User: The target is a bacterial acetyltransferase, a ribosomal protein N-acetylase.

Target sequence: MHKFYFIQTERLLIRILKMEDKNDFFQYRSMPEIYQYQAWRPKDIDEIEEFINKNISVCPNTRNTWMQLAVCLKEGQLIGDIGIHFLEDDYQIEIGYTLSPKYQGNGYAVEAVKAVINYAFTVFKKHRITASVDPDNLKSIKLLQKIGFRKEAHFIKSCRLGNQWYDDCVYAILAEEWQSL

Starting minibinder: MPMSEEELMRRMEKRQMEFYRELKERRRERGSSESLSDLFDDGSEDGAMYRDFMEEIKEEFRDSDISDEELDEQFRFNMRTLLGLSDLFDDR

Structure prediction before any mutation:
Amino acid sequence: MHKFYFIQTERLLIRILKMEDKNDFFQYRSMPEIYQYQAWRPKDIDEIEEFINKNISVCPNTRNTWMQLAVCLKEGQLIGDIGIHFLEDDYQIEIGYTLSPKYQGNGYAVEAVKAVINYAFTVFKKHRITASVDPDNLKSIKLLQKIGFRKEAHFIKSCRLGNQWYDDCVYAILAEEWQSL
Amino acid sequence: MPMSEEELMRRMEKRQMEFYRELKERRRERGSSESLSDLFDDGSEDGAMYRDFMEEIKEEFRDSDISDEELDEQFRFNMRTLLGLSDLFDDR
Repeated sequence: MHKFYFIQTERLLIRILKMEDKNDFFQYRSMPEIYQYQAWRPKDIDEIEEFINKNISVCPNTRNTWMQLAVCLKEGQLIGDIGIHFLEDDYQIEIGYTLSPKYQGNGYAVEAVKAVINYAFTVFKKHRITASVDPDNLKSIKLLQKIGFRKEAHFIKSCRLGNQWYDDCVYAILAEEWQSL
Repeated sequence: MPMSEEELMRRMEKRQMEFYRELKERRRERGSSESLSDLFDDGSEDGAMYRDFMEEIKEEFRDSDISDEELDEQFRFNMRTLLGLSDLFDDR
């Protein structure tokens, strides 16, 4: 069984999220400009600790599980995270990503997401990757399009966050499309 | 005592970046066309360089918990990522 260690890019180290990350992770995940488009809005550090403990105990590439990756600068600073949801059929994943506002605008998100997508297609041997995004989240949509995702669906008021209903757009990319890039 | 996982990852990251930077410098000096397939082709100069590097890596980490197969997979993947993303950031 393949153990996940890390993914390395020119500027980033991408590894499994760990308990030492809890304070930085909570700080940016609890910012309104971050969670406004996300289902999870952590209330306190205890929720973060519980999330990280659950993530540490999961074997990578396990059906119907999540793997949360820490996106770090080479000197160790946590700047964001990427979640991988391994779907039941073992051939598809759903991804989500978050970059701390302090580190946005430097190409880090594109760099990290491309590296994770490449890992999913070439090491986990996945067929298809999807991402769900609020149509108003223009930064995320532009990132997905730049990477090569295609818009496949727009679901009207299908997503409940708090007491409000939001639209959901689904973007996808196939392994064969990634290989052509 | 076996190297901690943190120390293992740190040394792997360092060695990976050292090789990547040396490879890029060598390719620039030769003026050769760069390709991921050339790196893993035993018949090319880059492939021989990478093979020799991986032999050093496997010896360096012989007493650690990571297997030769895991080292091969890890370094090969990260080289593909480093070389592919380098093209991305050189893009117009």

All structures and effects on binding here are computed, not measured.

Rate the binder swaps M12->E and Q16->T together: helps, hurts, or neutral?

Reply: Hurts, and by a large predicted margin. In the binder's first helix, M12 rests against target F6 and Q16 against target Q8. With both swapped, no reliable bound arrangement emerges. Putting a charge beside an aromatic ring may be costly, but the two effects cannot be separated. The starting binder remains the parent sequence.

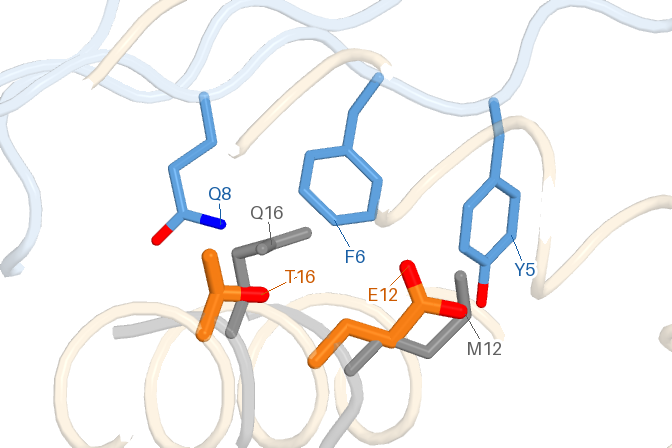
M12->E and Q16->T near target Y5, F6 and Q8, with old side chains gray, new ones orange and target residues blue. These views use one predicted model apiece and draw its polar contacts as dashes; the discussion ignores those that don't recur across predictions.

User: Does M12->V with L82->R reduce the binder's affinity?

Reply: Yes, predicted affinity falls sharply. In the parent sequence, M12 meets target F6, and L82 in the third helix meets target T9. This design cannot be placed with confidence. Valine may be too short, or arginine too long and charged for leucine's spot.

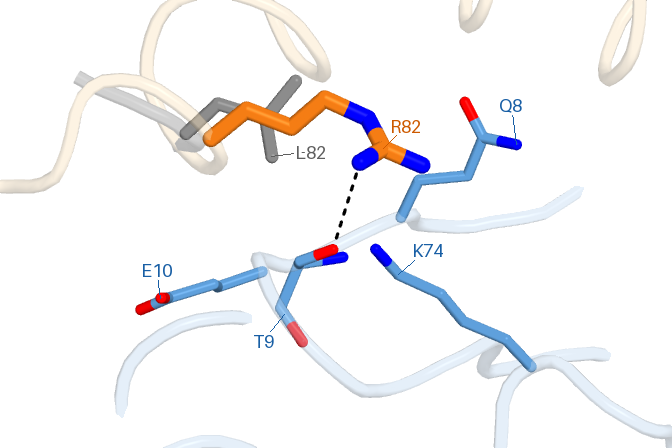
L82->R near target Q8, T9, E10 and K74.

User: True or false: compared with the parent sequence, S86->D changes binding very little.

Reply: True, as modelled. S86 in the third helix has no consistent target partner. Aspartate sits near the similarly charged target E10, while binder L85 gains contact with target A115. These effects may be small or may cancel, and the swap is not kept.

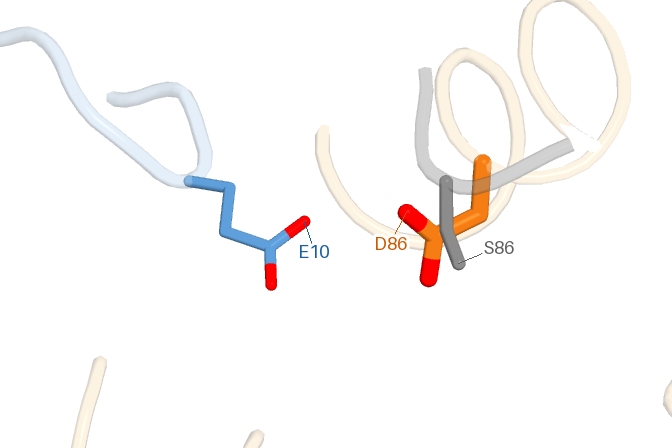
S86->D near target E10.

User: Does I66->M with F77->W strengthen binding?

Reply: No, predicted binding stays about the same. Either residue at loop position 66 lies against target Y5. F77 in the third helix nestles among target I7, N118, Y119 and V123, whereas tryptophan meets T122 and V123. Other contacts shift too, with binder Q16 gaining a hydrogen bond to target Q8 and binder M9 leaving target Y5. This looks like an even trade, and neither swap is kept.

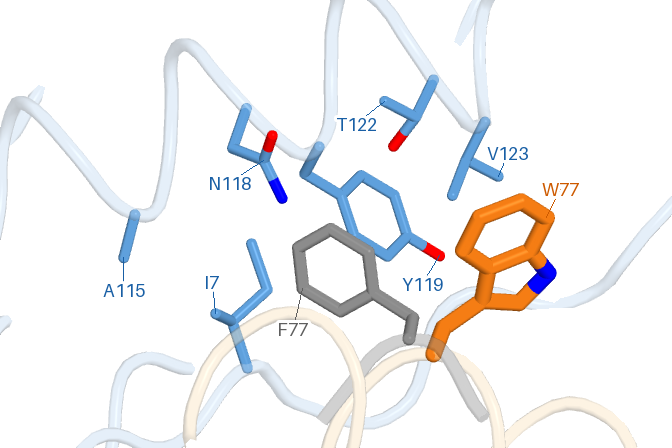
F77->W near target I7, N118, Y119, T122 and V123.

User: What happens to binding when the binder carries T81->K?

Reply: It is predicted to deteriorate severely. T81 in the third helix sits against target T9, and the lysine design has no dependable placement. A long, charged side chain may not fit where compact threonine does.

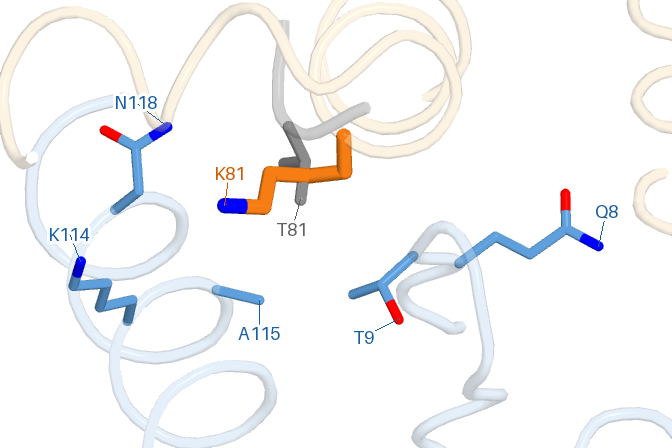
T81->K near target T9, K114, A115 and N118.

User: Does E73->R disrupt association with the target?

Reply: No, modelled association is essentially unaffected. E73 in the third helix touches and hydrogen-bonds to target H2, and arginine does both as well, suggesting that the sign of the charge matters little. Binder L85 also picks up target A115, but the parent sequence stays.

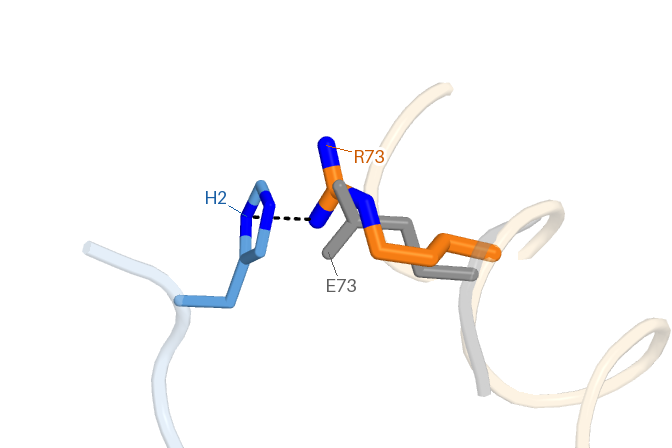
E73->R near target H2.

User: Rate F77->W with L82->F: helps, hurts, or neutral?

Reply: Hurts badly, by prediction. Binder F77 normally occupies the patch around target Y119, and L82 meets target T9, but the new contacts are uncertain. Since W77 is tolerated alongside M66, suspicion falls on the rigid ring at 82, or on having two enlarged residues at once.

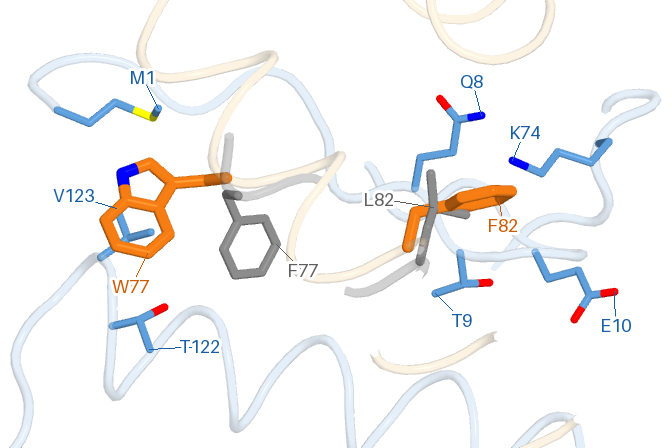
F77->W and L82->F near target Q8, T9, E10, T122 and V123.

User: Does E73->K reduce affinity?

Reply: No, computed affinity holds roughly level. Lysine gives up the hydrogen bond and packing with target H2, while binder L85 gains target A115. The contact from position 73 therefore seems dispensable. The swap is not carried forward.

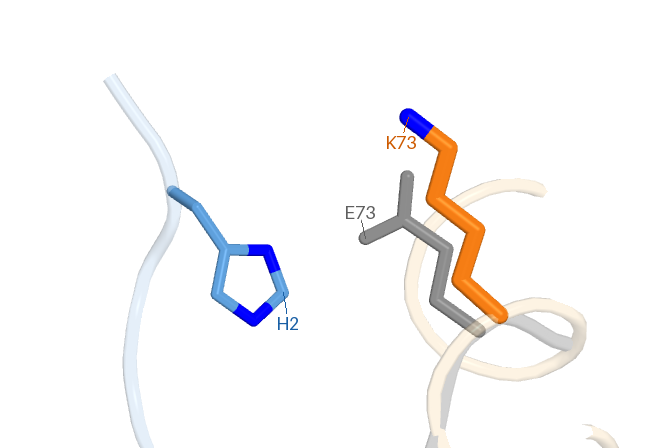
E73->K near target H2.

User: True or false: T81->Y changes binding very little.

Reply: False; predicted binding deteriorates greatly. Threonine's contact with target T9 gives way to a complex too uncertain to interpret. With lysine and tyrosine both faring poorly, limited room at binder position 81 is a plausible explanation.

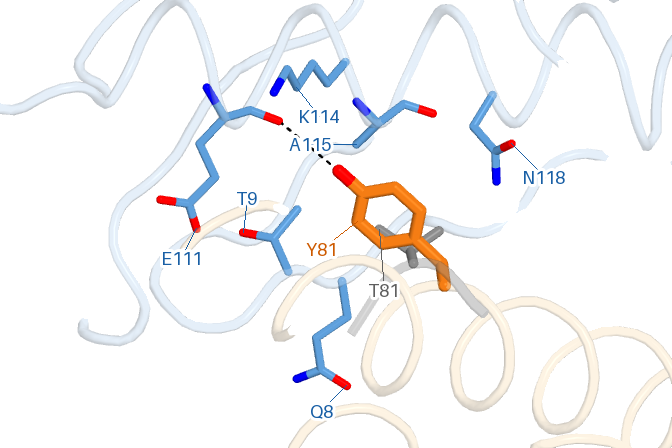
T81->Y near target T9, E111, K114, A115 and N118.

User: Does M9->F with E13->K strengthen binding?

Reply: No, binding is expected to weaken. In the first helix, M9 lies against target Y5 and F6, while E13 touches target F6 and Q8 and has a backbone hydrogen bond with Q8. The new side chains cannot be located reliably. Added bulk, reversed charge or both could be responsible.

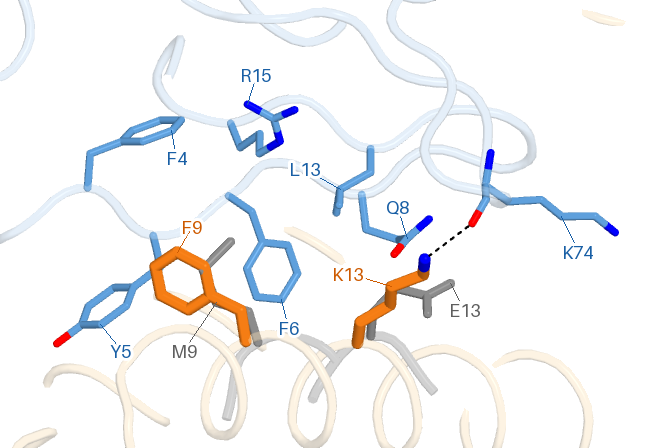
M9->F and E13->K near target Y5, F6, Q8, R15 and K74.

User: What happens when the binder carries Q74->K?

Reply: Modelled binding drops steeply. Binder Q74, in the third helix, hydrogen-bonds to the backbone of target F6, and no trustworthy complex appears with lysine. An amide can both donate and accept hydrogen bonds, whereas lysine only donates and brings a charge, which may suit this backbone poorly.

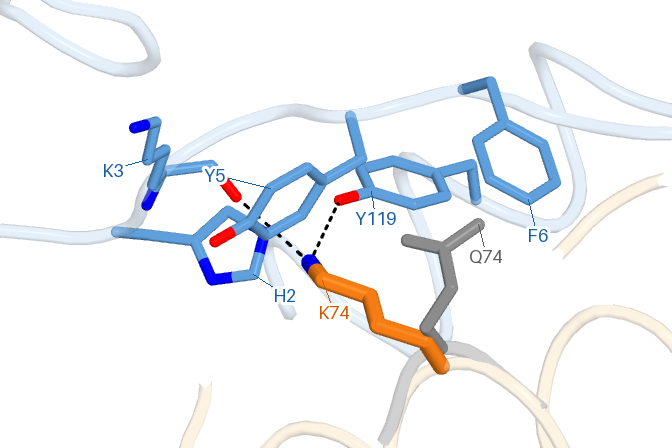
Binder Q74->K near target H2, K3, Y5, F6 and Y119.

User: Does L82->Y disrupt association?

Reply: Yes, predicted association is weaker. Leucine contacts target T9, while tyrosine's partners remain unresolved. This single swap supports the idea that an aromatic ring fits poorly at 82. The parent sequence is still the starting binder.

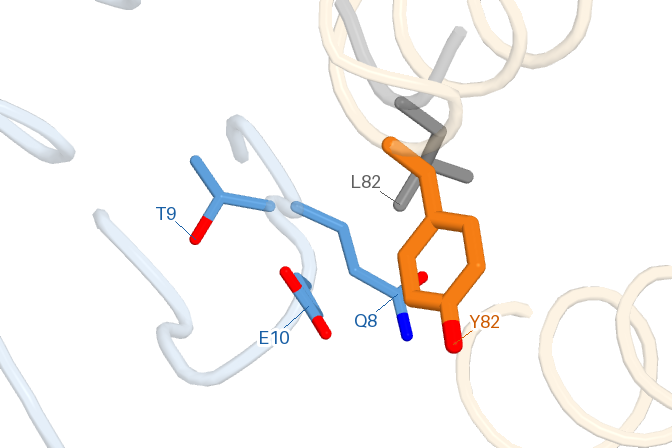
L82->Y near target Q8, T9 and E10.

User: Rate Q74->N with L82->M: helps, hurts, or neutral?

Reply: Helps, with a large predicted gain, and this design becomes the parent sequence. Binder N74 keeps the hydrogen bond to the target F6 backbone using a shorter amide, and M82 reaches target Q8 as well as T9. Binder Q16 gains contact with target F6 and a hydrogen bond to Q8, and binder E70 settles against target Y5. The shorter amide and flexible methionine may let the helices seat more snugly, though neither swap can be credited alone.

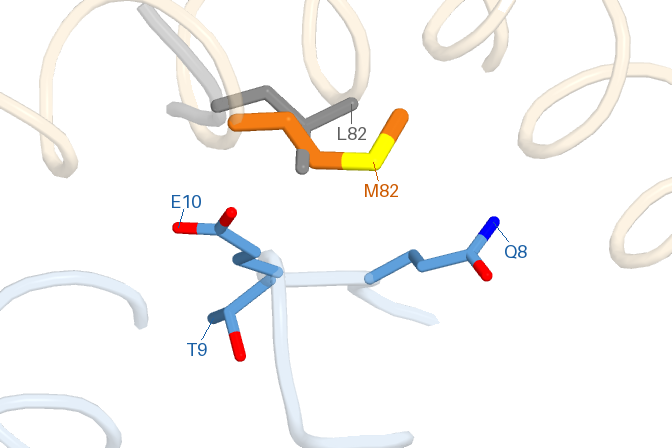
L82->M near target Q8, T9 and E10.

User: Does E5->W with L85->M reduce affinity?

Reply: No, it leaves predicted affinity about as it is. In the first helix, position 5 trades a salt bridge with target K3 for packing against target Y5. In the third, position 85 keeps target A115 and exchanges K114 for E111. Contacts seem to be replaced without net benefit, and neither swap is kept.

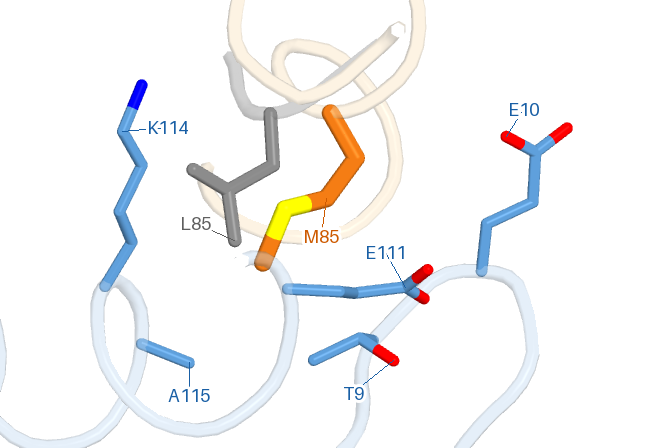
L85->M near target E111, K114 and A115.

User: True or false: Y20->N changes binding very little.

Reply: False; computed binding is far poorer. Y20 in the first helix lies against target E10, whereas asparagine only grazes target Q8. Some packing is gained elsewhere, but binder E6 loses its salt bridge to target K18, and binder M9 loses target F6. Tyrosine's reach and broad surface probably help position this helix.

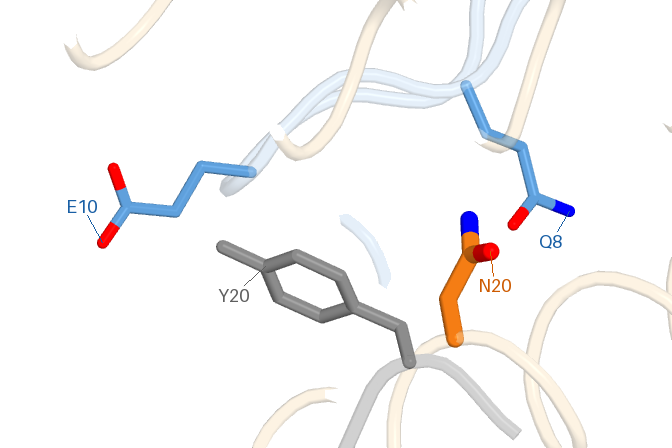
Y20->N near target Q8 and E10.

User: Does E6->Y with M82->Q strengthen binding?

Reply: No, predicted binding gets much weaker. E6 in the first helix forms a salt bridge with target K18, though it also lies near the negative target E20. Tyrosine merely brushes K18. At binder position 82, glutamine retains target T9 but loses Q8. Either the lost charge pair or the more polar residue at 82 could explain the decline.

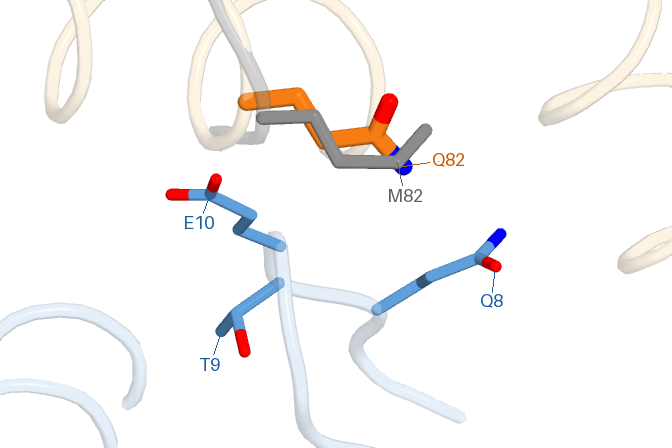
M82->Q near target Q8, T9 and E10.

User: What happens when the binder carries G84->M?

Reply: Binding is predicted to improve, and the swap is kept. G84 in the third helix makes no lasting target contact, whereas methionine reaches target N118 and W178. Binder E13 gains a salt bridge with target K74, Y20 a hydrogen bond to target E10, and E70 one to the target K3 backbone. Binder E6 is no longer close to target E20, and binder T81 loses target T9. The gain plausibly comes from covering more target surface, perhaps helped by a steadier helix without glycine.

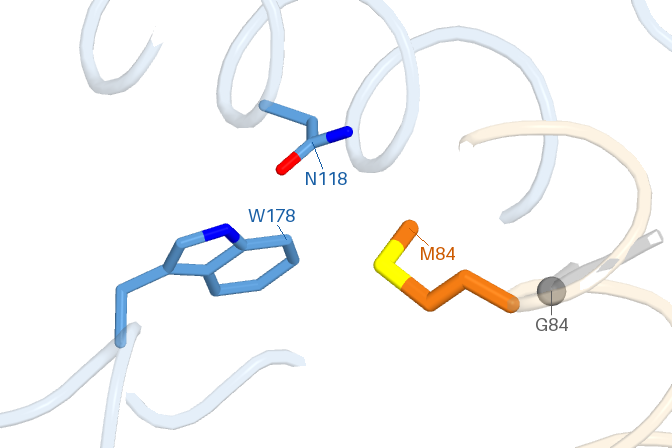
G84->M near target N118 and W178.

User: Which design is best overall?

Reply: The one carrying Q74->N, L82->M and G84->M. It is predicted to bind far better than the starting binder, with a confidently modelled interface.

Its sequence: MPMSEEELMRRMEKRQMEFYRELKERRRERGSSESLSDLFDDGSEDGAMYRDFMEEIKEEFRDSDISDEELDENFRFNMRTMLMLSDLFDDR

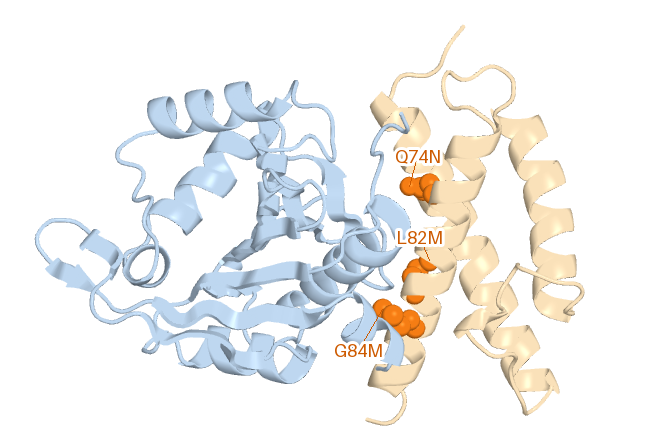
The final complex, with the target pale blue, the binder pale orange, and the side chains from Q74->N, L82->M and G84->M as orange spheres.

User: What does this target want from a binder?

Reply: The predictions favor two helices gripping the target's loop residues Y5 to E10. On the first helix, that means nonpolar M9 and M12 against target F6, E13 paired with target K74, Q16 hydrogen-bonded to target Q8, and a large aromatic Y20 reaching target E10. On the third, they favor short amides at 74 and 78 to bond with the target backbone, an aromatic at 77 beside target V123, and compact threonine at 81. Flexible, nonpolar methionines suit 82, against target Q8 and T9, and 84, against target N118 and W178.

They disfavor bulky residues at binder position 81, aromatic rings at 82, lysine at 74 and shrinking Y20 to asparagine. Arginine or glutamine at 82 and replacements for M12 also look risky, though that evidence comes only from paired swaps. Binder positions 5, 66, 73, 85 and 86 tolerate the swaps tried, with no clear predicted gain.